Client: In this flavin reductase from Micromonospora krabiensis, one helical leucine meets CDR1, CDR2 and CDR3 of the starting nanobody. These are the sequences.

Target: MVGPVPHTAQRPIWLCRECQEPWPCEPARLELQMQFRNGKASLAAYMAGYLTDAIGDMIKLLPDPNPAPDSQALFDRFIAWTNPSLHPDGGDR

Starting nanobody: QVQLVESGGGVVQAGGSLRLSCAASGSTSSIVRMAWYRQAPGNVRRLVAAIIVKDGSINYEDSVRGRFTISRDNAENTVSLQMNSLKPEDTAIYYCNVVYFSSSTRVFAPSWGQGTQVTVSS

The two are predicted to dock like this:
Amino acid sequence: MVGPVPHTAQRPIWLCRECQEPWPCEPARLELQMQFRNGKASLAAYMAGYLTDAIGDMIKLLPDPNPAPDSQALFDRFIAWTNPSLHPDGGDR
Amino acid sequence: QVQLVESGGGVVQAGGSLRLSCAASGSTSSIVRMAWYRQAPGNVRRLVAAIIVKDGSINYEDSVRGRFTISRDNAENTVSLQMNSLKPEDTAIYYCNVVYFSSSTRVFAPSWGQGTQVTVSS
Repeated sequence: MVGPVPHTAQRPIWLCRECQEPWPCEPARLELQMQFRNGKASLAAYMAGYLTDAIGDMIKLLPDPNPAPDSQALFDRFIAWTNPSLHPDGGDR
Repeated sequence: QVQLVESGGGVVQAGGSLRLSCAASGSTSSIVRMAWYRQAPGNVRRLVAAIIVKDGSINYEDSVRGRFTISRDNAENTVSLQMNSLKPEDTAIYYCNVVYFSSSTRVFAPSWGQGTQVTVSS
């Protein structure tokens, strides 16, 4: 692992502690892909735990009436990048 | 969708005090956290203090705990940082930050001020 700066999530707002982009940021995704290079299904499961935490934090922080979290956007952000086969295939005709 | 304007920076002797202020405008009802960050030359921008809008909970970097006080004015969407017992190592550009819920992406997003210089001379 190279890099002097860890890209970890800052709860409850789920921005990267280092770059302040929505976590997982691109460097965090790359690091996680390296850590799980032999187990993409394990990476997806690992990230599903974080997605659960992020949804809970979001509900607690948002004002009432609470805008519903975008389930597809959250899936794309936390899960879909872990395995290309999880992406919708709507463009092939 | 949230604009930020900082004020209150300047030059002060060690042991002195400054008060930073930041006014938020735009889609301010979507703000969930207000914070101050600082960046010394050659370093990354780091959190100094933050306040959660919904429950008022506050977090400080260890090096400023007891010397700095973050506060929020609900009516004005203003966050302030009272900085007492200033040290030369507090010299940095201080940035106001908010985290808001973006209606377009439906996730949290940051917004940043332009920064204000704080210089503490010995």

What surrounds that leucine?

Consultant: It is the target's L61, in a hydrophobic patch with I13, M58 and L62. The binder's CDR3 also reaches the target loop from P67 to D70, while its framework meets E18 and Q20. Numbering is sequential along each chain, with no antibody scheme. All structures and outcomes here are computed predictions, and none is an assay measurement.

Client: What does F to Y at binder position 101 do?

Consultant: It is predicted to strengthen binding. In CDR3, F101 rests against the target's M58, L62 and P67. Tyrosine keeps L62, trades M58 for P65 and hydrogen bonds to the P67 backbone, although the binder's R106 loses its salt bridge to D70. A ring with a polar tip probably suits this border between hydrophobic side chains and exposed backbone. This mutant becomes the parent sequence, the basis for further substitutions.

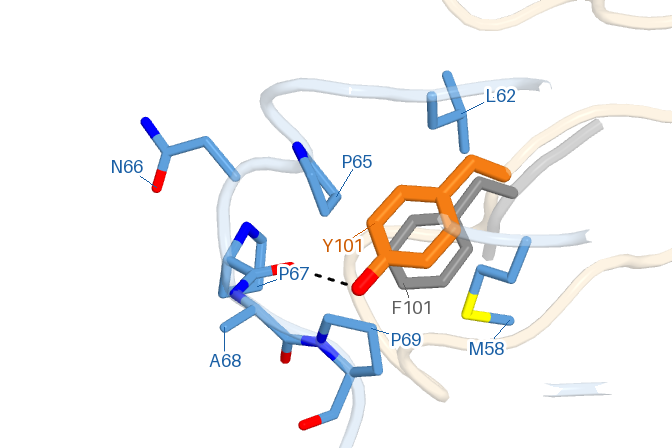
F to Y at position 101 near L62, P65 and P67, with the old side chain gray, the new one orange and target residues blue. Here and below, any dashes link polar atoms that lie close in one sampled model; the text counts only contacts that most of the models share.

Client: And R to Q at position 33?

Consultant: The substitution is predicted to be neutral. This CDR1 residue stays against the target's I13 but gives up its hydrogen bond to Q10, so that bond seems dispensable. The parent sequence keeps R33.

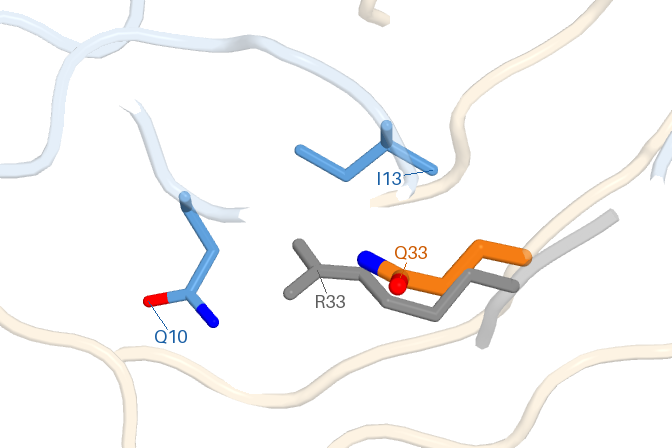
R to Q at position 33, with the target's Q10 and I13.

Client: What about V to S at position 32 with K to R at position 54?

Consultant: That mutant is predicted to bind much more weakly. In the parent sequence, V32 touches the target's L61 and L62, and K54 in CDR2 touches L61 and P63. The mutant has no reliable modelled placement, so its contacts cannot be read and neither substitution can be singled out. Both are dropped.

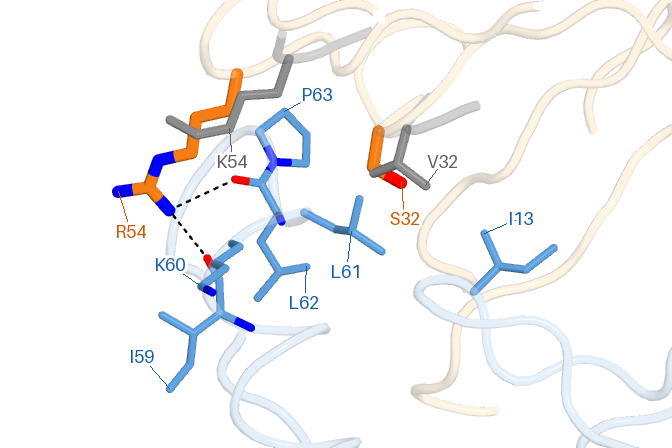
V to S at position 32 and K to R at position 54, near the target's L61, L62 and P63.

Client: How does V to D at position 107 fare?

Consultant: The predicted effect is positive. This CDR3 valine only grazes the target's R77, whereas aspartate forms a salt bridge with it, a likely source of the gain. The neighboring R106 also gains hydrogen bonds to the target backbone at P69 and D70, and the backbone of framework R45 bonds to Q20. D107 joins the parent sequence.

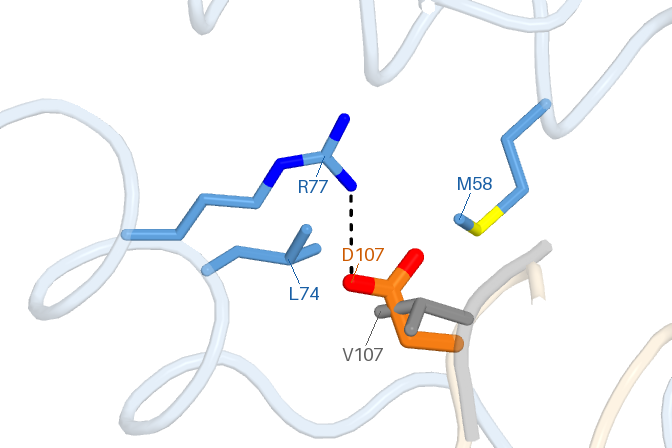
V to D at position 107, with the target's M58, L74 and R77.

Client: And Y to D at position 101?

Consultant: It is predicted to weaken binding greatly. Aspartate still touches the target's L62, but the tyrosine's hydrogen bonds to the backbone of P67 and A68 disappear, as do those from the binder's R106 to the same loop. A short, charged side chain probably cannot span this gap and sits poorly beside leucine. Y101 stays.

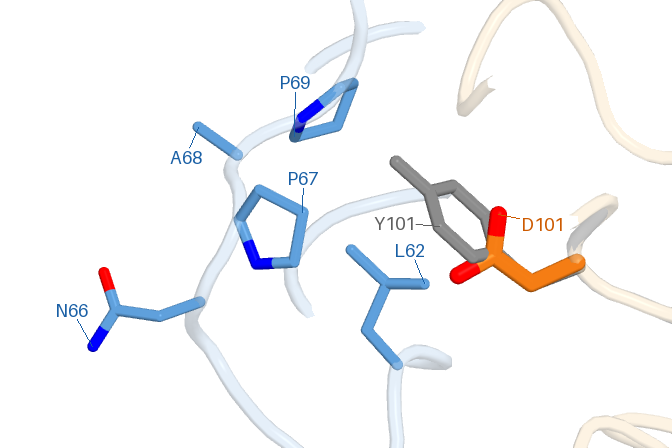
Y to D at position 101, near the target's L62, P67 and A68.

Client: What happens with R to L at position 33?

Consultant: It is predicted to be strongly deleterious. Leucine keeps contact with the target's I13, but neither it nor the binder's Y37 now bonds to Q10, and K54 leaves L61. Since glutamine is tolerated without its own Q10 bond, the trouble may be a wholly nonpolar side chain here. It is not kept.

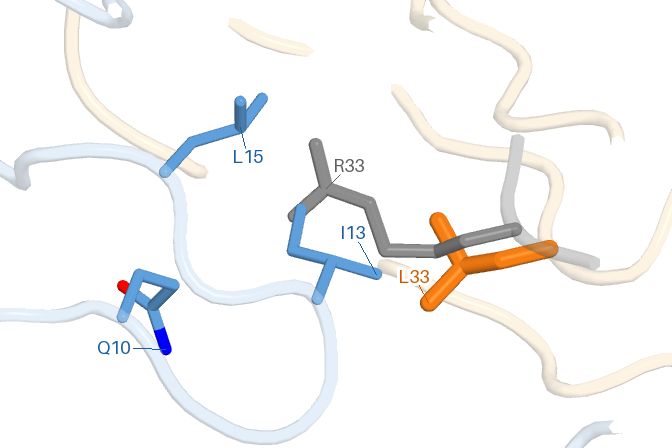
R to L at position 33, with the target's Q10, I13 and L15.

Client: Suppose Y to F at position 101 comes with R to S at position 106?

Consultant: The predicted effect is strongly negative. Phenylalanine lies against the target's L62 and P67 but has no hydroxyl to offer the backbone. Serine merely touches D70, whereas arginine runs along P67, P69 and D70 and hydrogen bonds to that loop. Framework contacts with E18 and Q20 also go. Either substitution could contribute, and both are discarded.

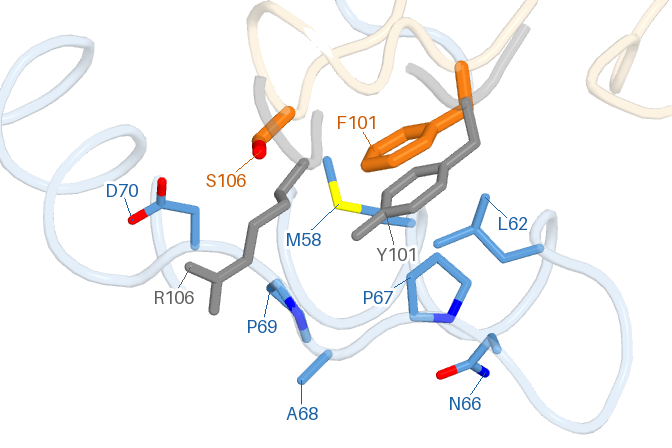
Y to F at position 101 and R to S at position 106, beside the target's L62 and P67 to D70.

Client: And R to H at position 33?

Consultant: Predicted binding is essentially unchanged, so the parent sequence stands. Histidine keeps I13 and loses the same contacts with Q10 and L61 as the leucine mutant, so those losses do not explain leucine's result. Polarity may be the difference, since arginine, glutamine and histidine all have it.

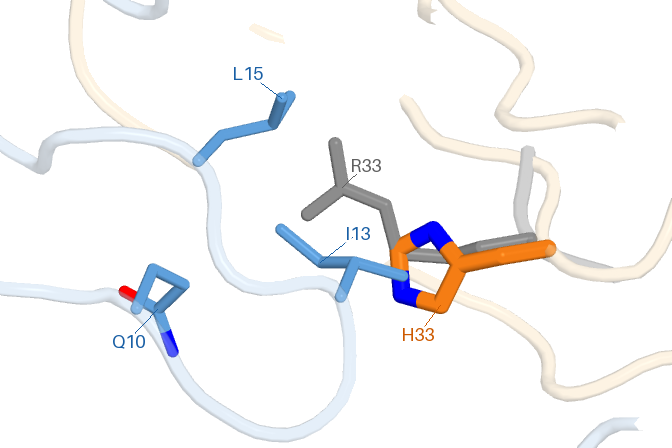
R to H at position 33, with the target's Q10, I13 and L15.

Client: What about R to H at position 106?

Consultant: This mutant is predicted to bind more weakly. Histidine hydrogen bonds to the target's D70 but lacks arginine's backbone bonds and proline contacts, and the binder's Y101 loses its bond to P67. A poorer fit to that loop may outweigh new contacts with L15 and P22. R106 remains.

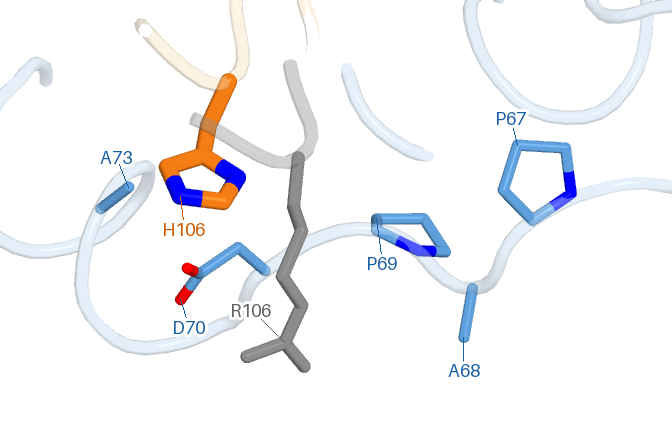
R to H at position 106, along the target's P67 to D70.

Client: And V to L at position 99?

Consultant: It is predicted to be deleterious. Both residues touch the target's I13 from CDR3, but with leucine the binder's Y37, K54 and Y101 lose contacts with Q10, L61 and P67, respectively. The extra bulk may shift the binder slightly. Valine is retained.

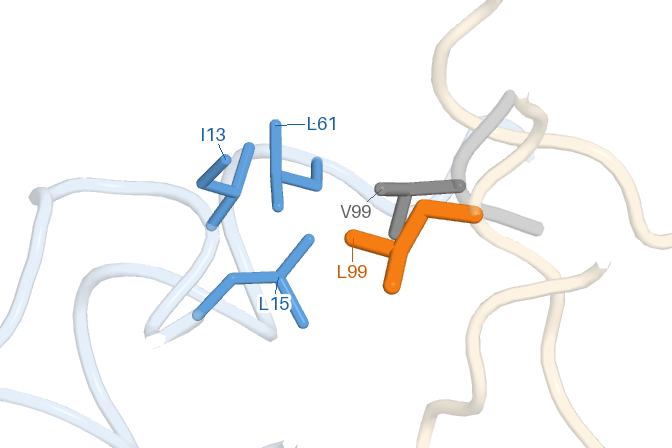
V to L at position 99, with the target's I13, L15 and L61.

Client: How about I to W at position 52?

Consultant: The mutant is predicted to bind far more weakly. In CDR2, isoleucine sits against the target's P12 and L61. Tryptophan adds I13, but the binder's V32 comes off L61 and the framework loses contacts with E18 and Q20. The large ring probably crowds out its neighbors, and I52 stays.

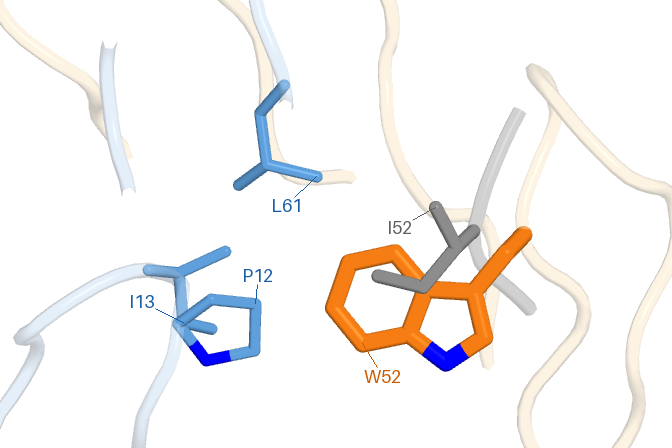
I to W at position 52, with the target's P12, I13 and L61.

Client: What does K to E at position 54 do?

Consultant: The predicted effect is neutral. Lysine leans on the target's L61, while glutamate only brushes K60 and L61, and the binder's I52 also loses L61. Tolerance of a charge reversal suggests that this position contributes little here. The parent sequence keeps lysine.

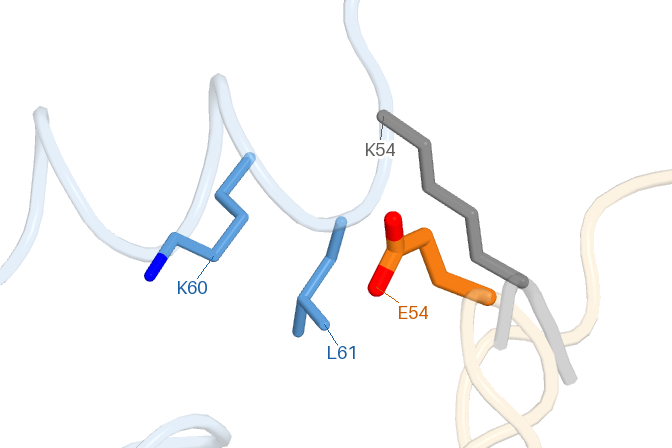
K to E at position 54, with the target's K60 and L61.

Client: And V to L at position 32?

Consultant: It is predicted to weaken binding. The contact from this CDR1 position moves from the target's L61 to L62, with nothing else changing. Compact valine may simply fit L61 better, and it is retained.

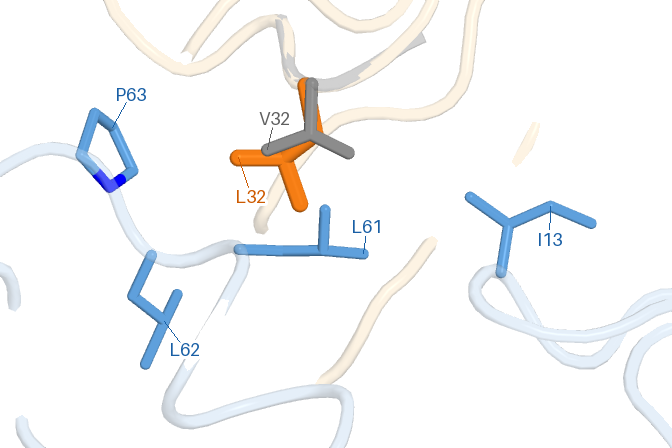
V to L at position 32, near the target's L61 and L62.

Client: What about R to H at position 33 together with R to G at position 106?

Consultant: The pair is predicted to be beneficial and enters the parent sequence. H33 keeps the target's I13 without bonding to Q10. G106 gives up arginine's side-chain contacts but preserves the backbone-to-backbone hydrogen bond with D70, and the binder's K54 gains a salt bridge to D64. H33 alone is predicted to be neutral, which points toward glycine, perhaps through its flexibility, though the two may act together.

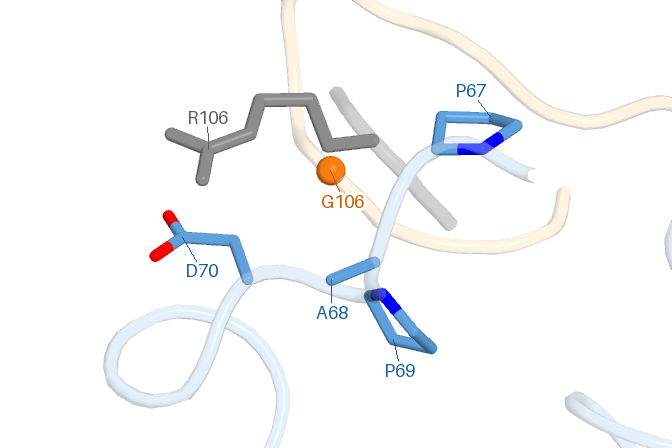
R to G at position 106, beside the target's P67 to D70.

Client: And F to R at position 108?

Consultant: The predicted effect is severely negative. This CDR3 phenylalanine nestles among the target's M58, L61 and L62. Arginine keeps M58 and bonds to the P12 backbone, but abandons both leucines and brings positive charge near R77. The binder's G106 also loses its D70 bond. Lost hydrophobic packing and repulsion probably both matter, so F108 stays.

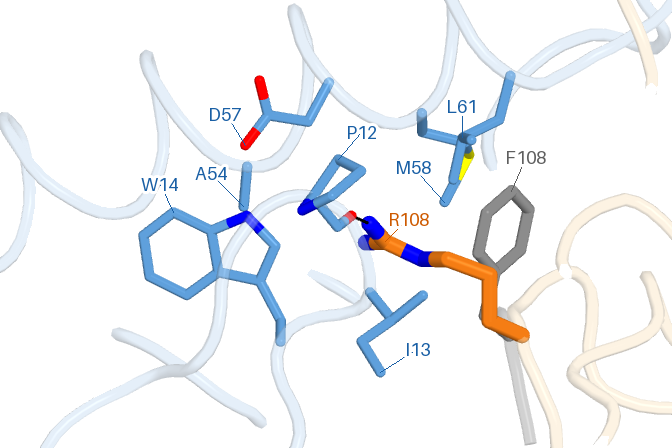
F to R at position 108, near the target's P12, M58 and L61.

Client: How does G to H at position 106 fare with P to L at position 110?

Consultant: Together they are predicted to weaken binding sharply. Histidine touches the target's D70 without glycine's backbone bond. At 110, also in CDR3, leucine meets L15 just as proline does, though it may leave the loop less rigid. Their separate shares are unclear, and neither is kept.

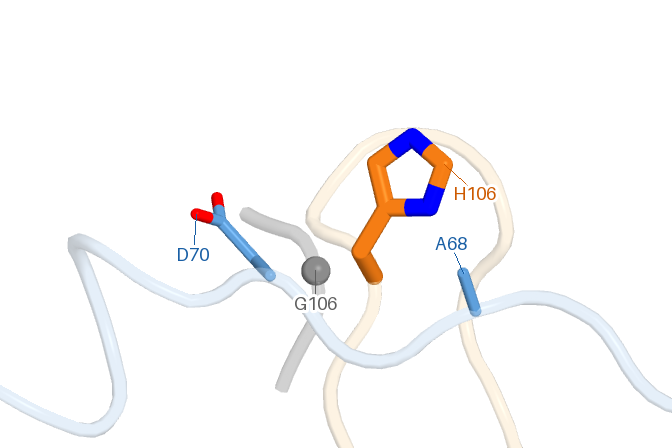
G to H at position 106, with the target's A68 and D70.

Client: And G to V at position 106?

Consultant: This mutant is predicted to bind more weakly. Valine rests against the target's D70, but the backbone hydrogen bond is gone. Arginine and glycine both make that bond, while serine, histidine and valine do not, so backbone geometry may matter more than size. Glycine remains.

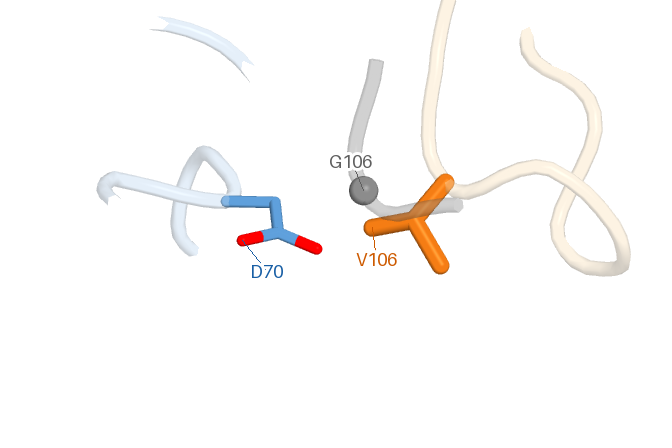
G to V at position 106, beside the target's D70.

Client: What about V to P at position 99?

Consultant: It is predicted to be deleterious, and is dropped. Proline still touches the target's I13, and contacts appear with Q10 and P12, but the binder's G106, F108 and P110 lose D70, L62 and L15, respectively. Its constrained backbone probably reshapes CDR3.

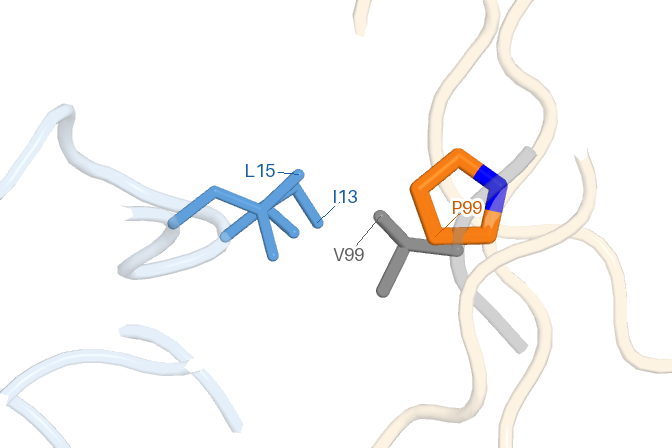
V to P at position 99, with the target's I13 and L15.

Client: Which design comes out best overall?

Consultant: The one with F to Y at position 101, V to D at 107, R to H at 33 and R to G at 106. It is predicted to bind much more tightly than the start, with a confidently modelled interface.

Final nanobody: QVQLVESGGGVVQAGGSLRLSCAASGSTSSIVHMAWYRQAPGNVRRLVAAIIVKDGSINYEDSVRGRFTISRDNAENTVSLQMNSLKPEDTAIYYCNVVYYSSSTGDFAPSWGQGTQVTVSS

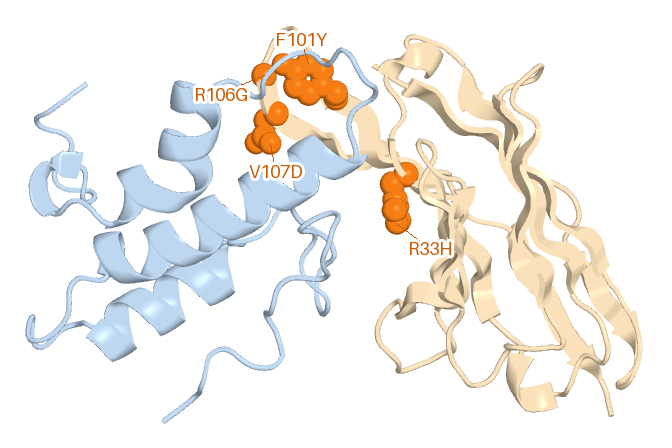
The final complex, with the target pale blue, the binder pale orange and side chains that differ from the start as orange spheres.

Client: So what does this target want from a binder?

Consultant: The predictions favor hydrophobic coverage of the target's I13, M58, L61 and L62, with the binder's F108 at the center and compact V32, I52 and V99 around it. At the edge they favor tyrosine at 101 to bond with the target's loop backbone, aspartate at 107 to pair with R77, and a residue at 106, preferably glycine, that preserves the backbone bond to D70. Position 33 accepts several polar side chains, and 54 tolerates either charge. The predictions disfavor extra bulk at 32, 52 or 99, proline at 99, leucine at 33, and charged replacements for the aromatic rings at 101 and 108.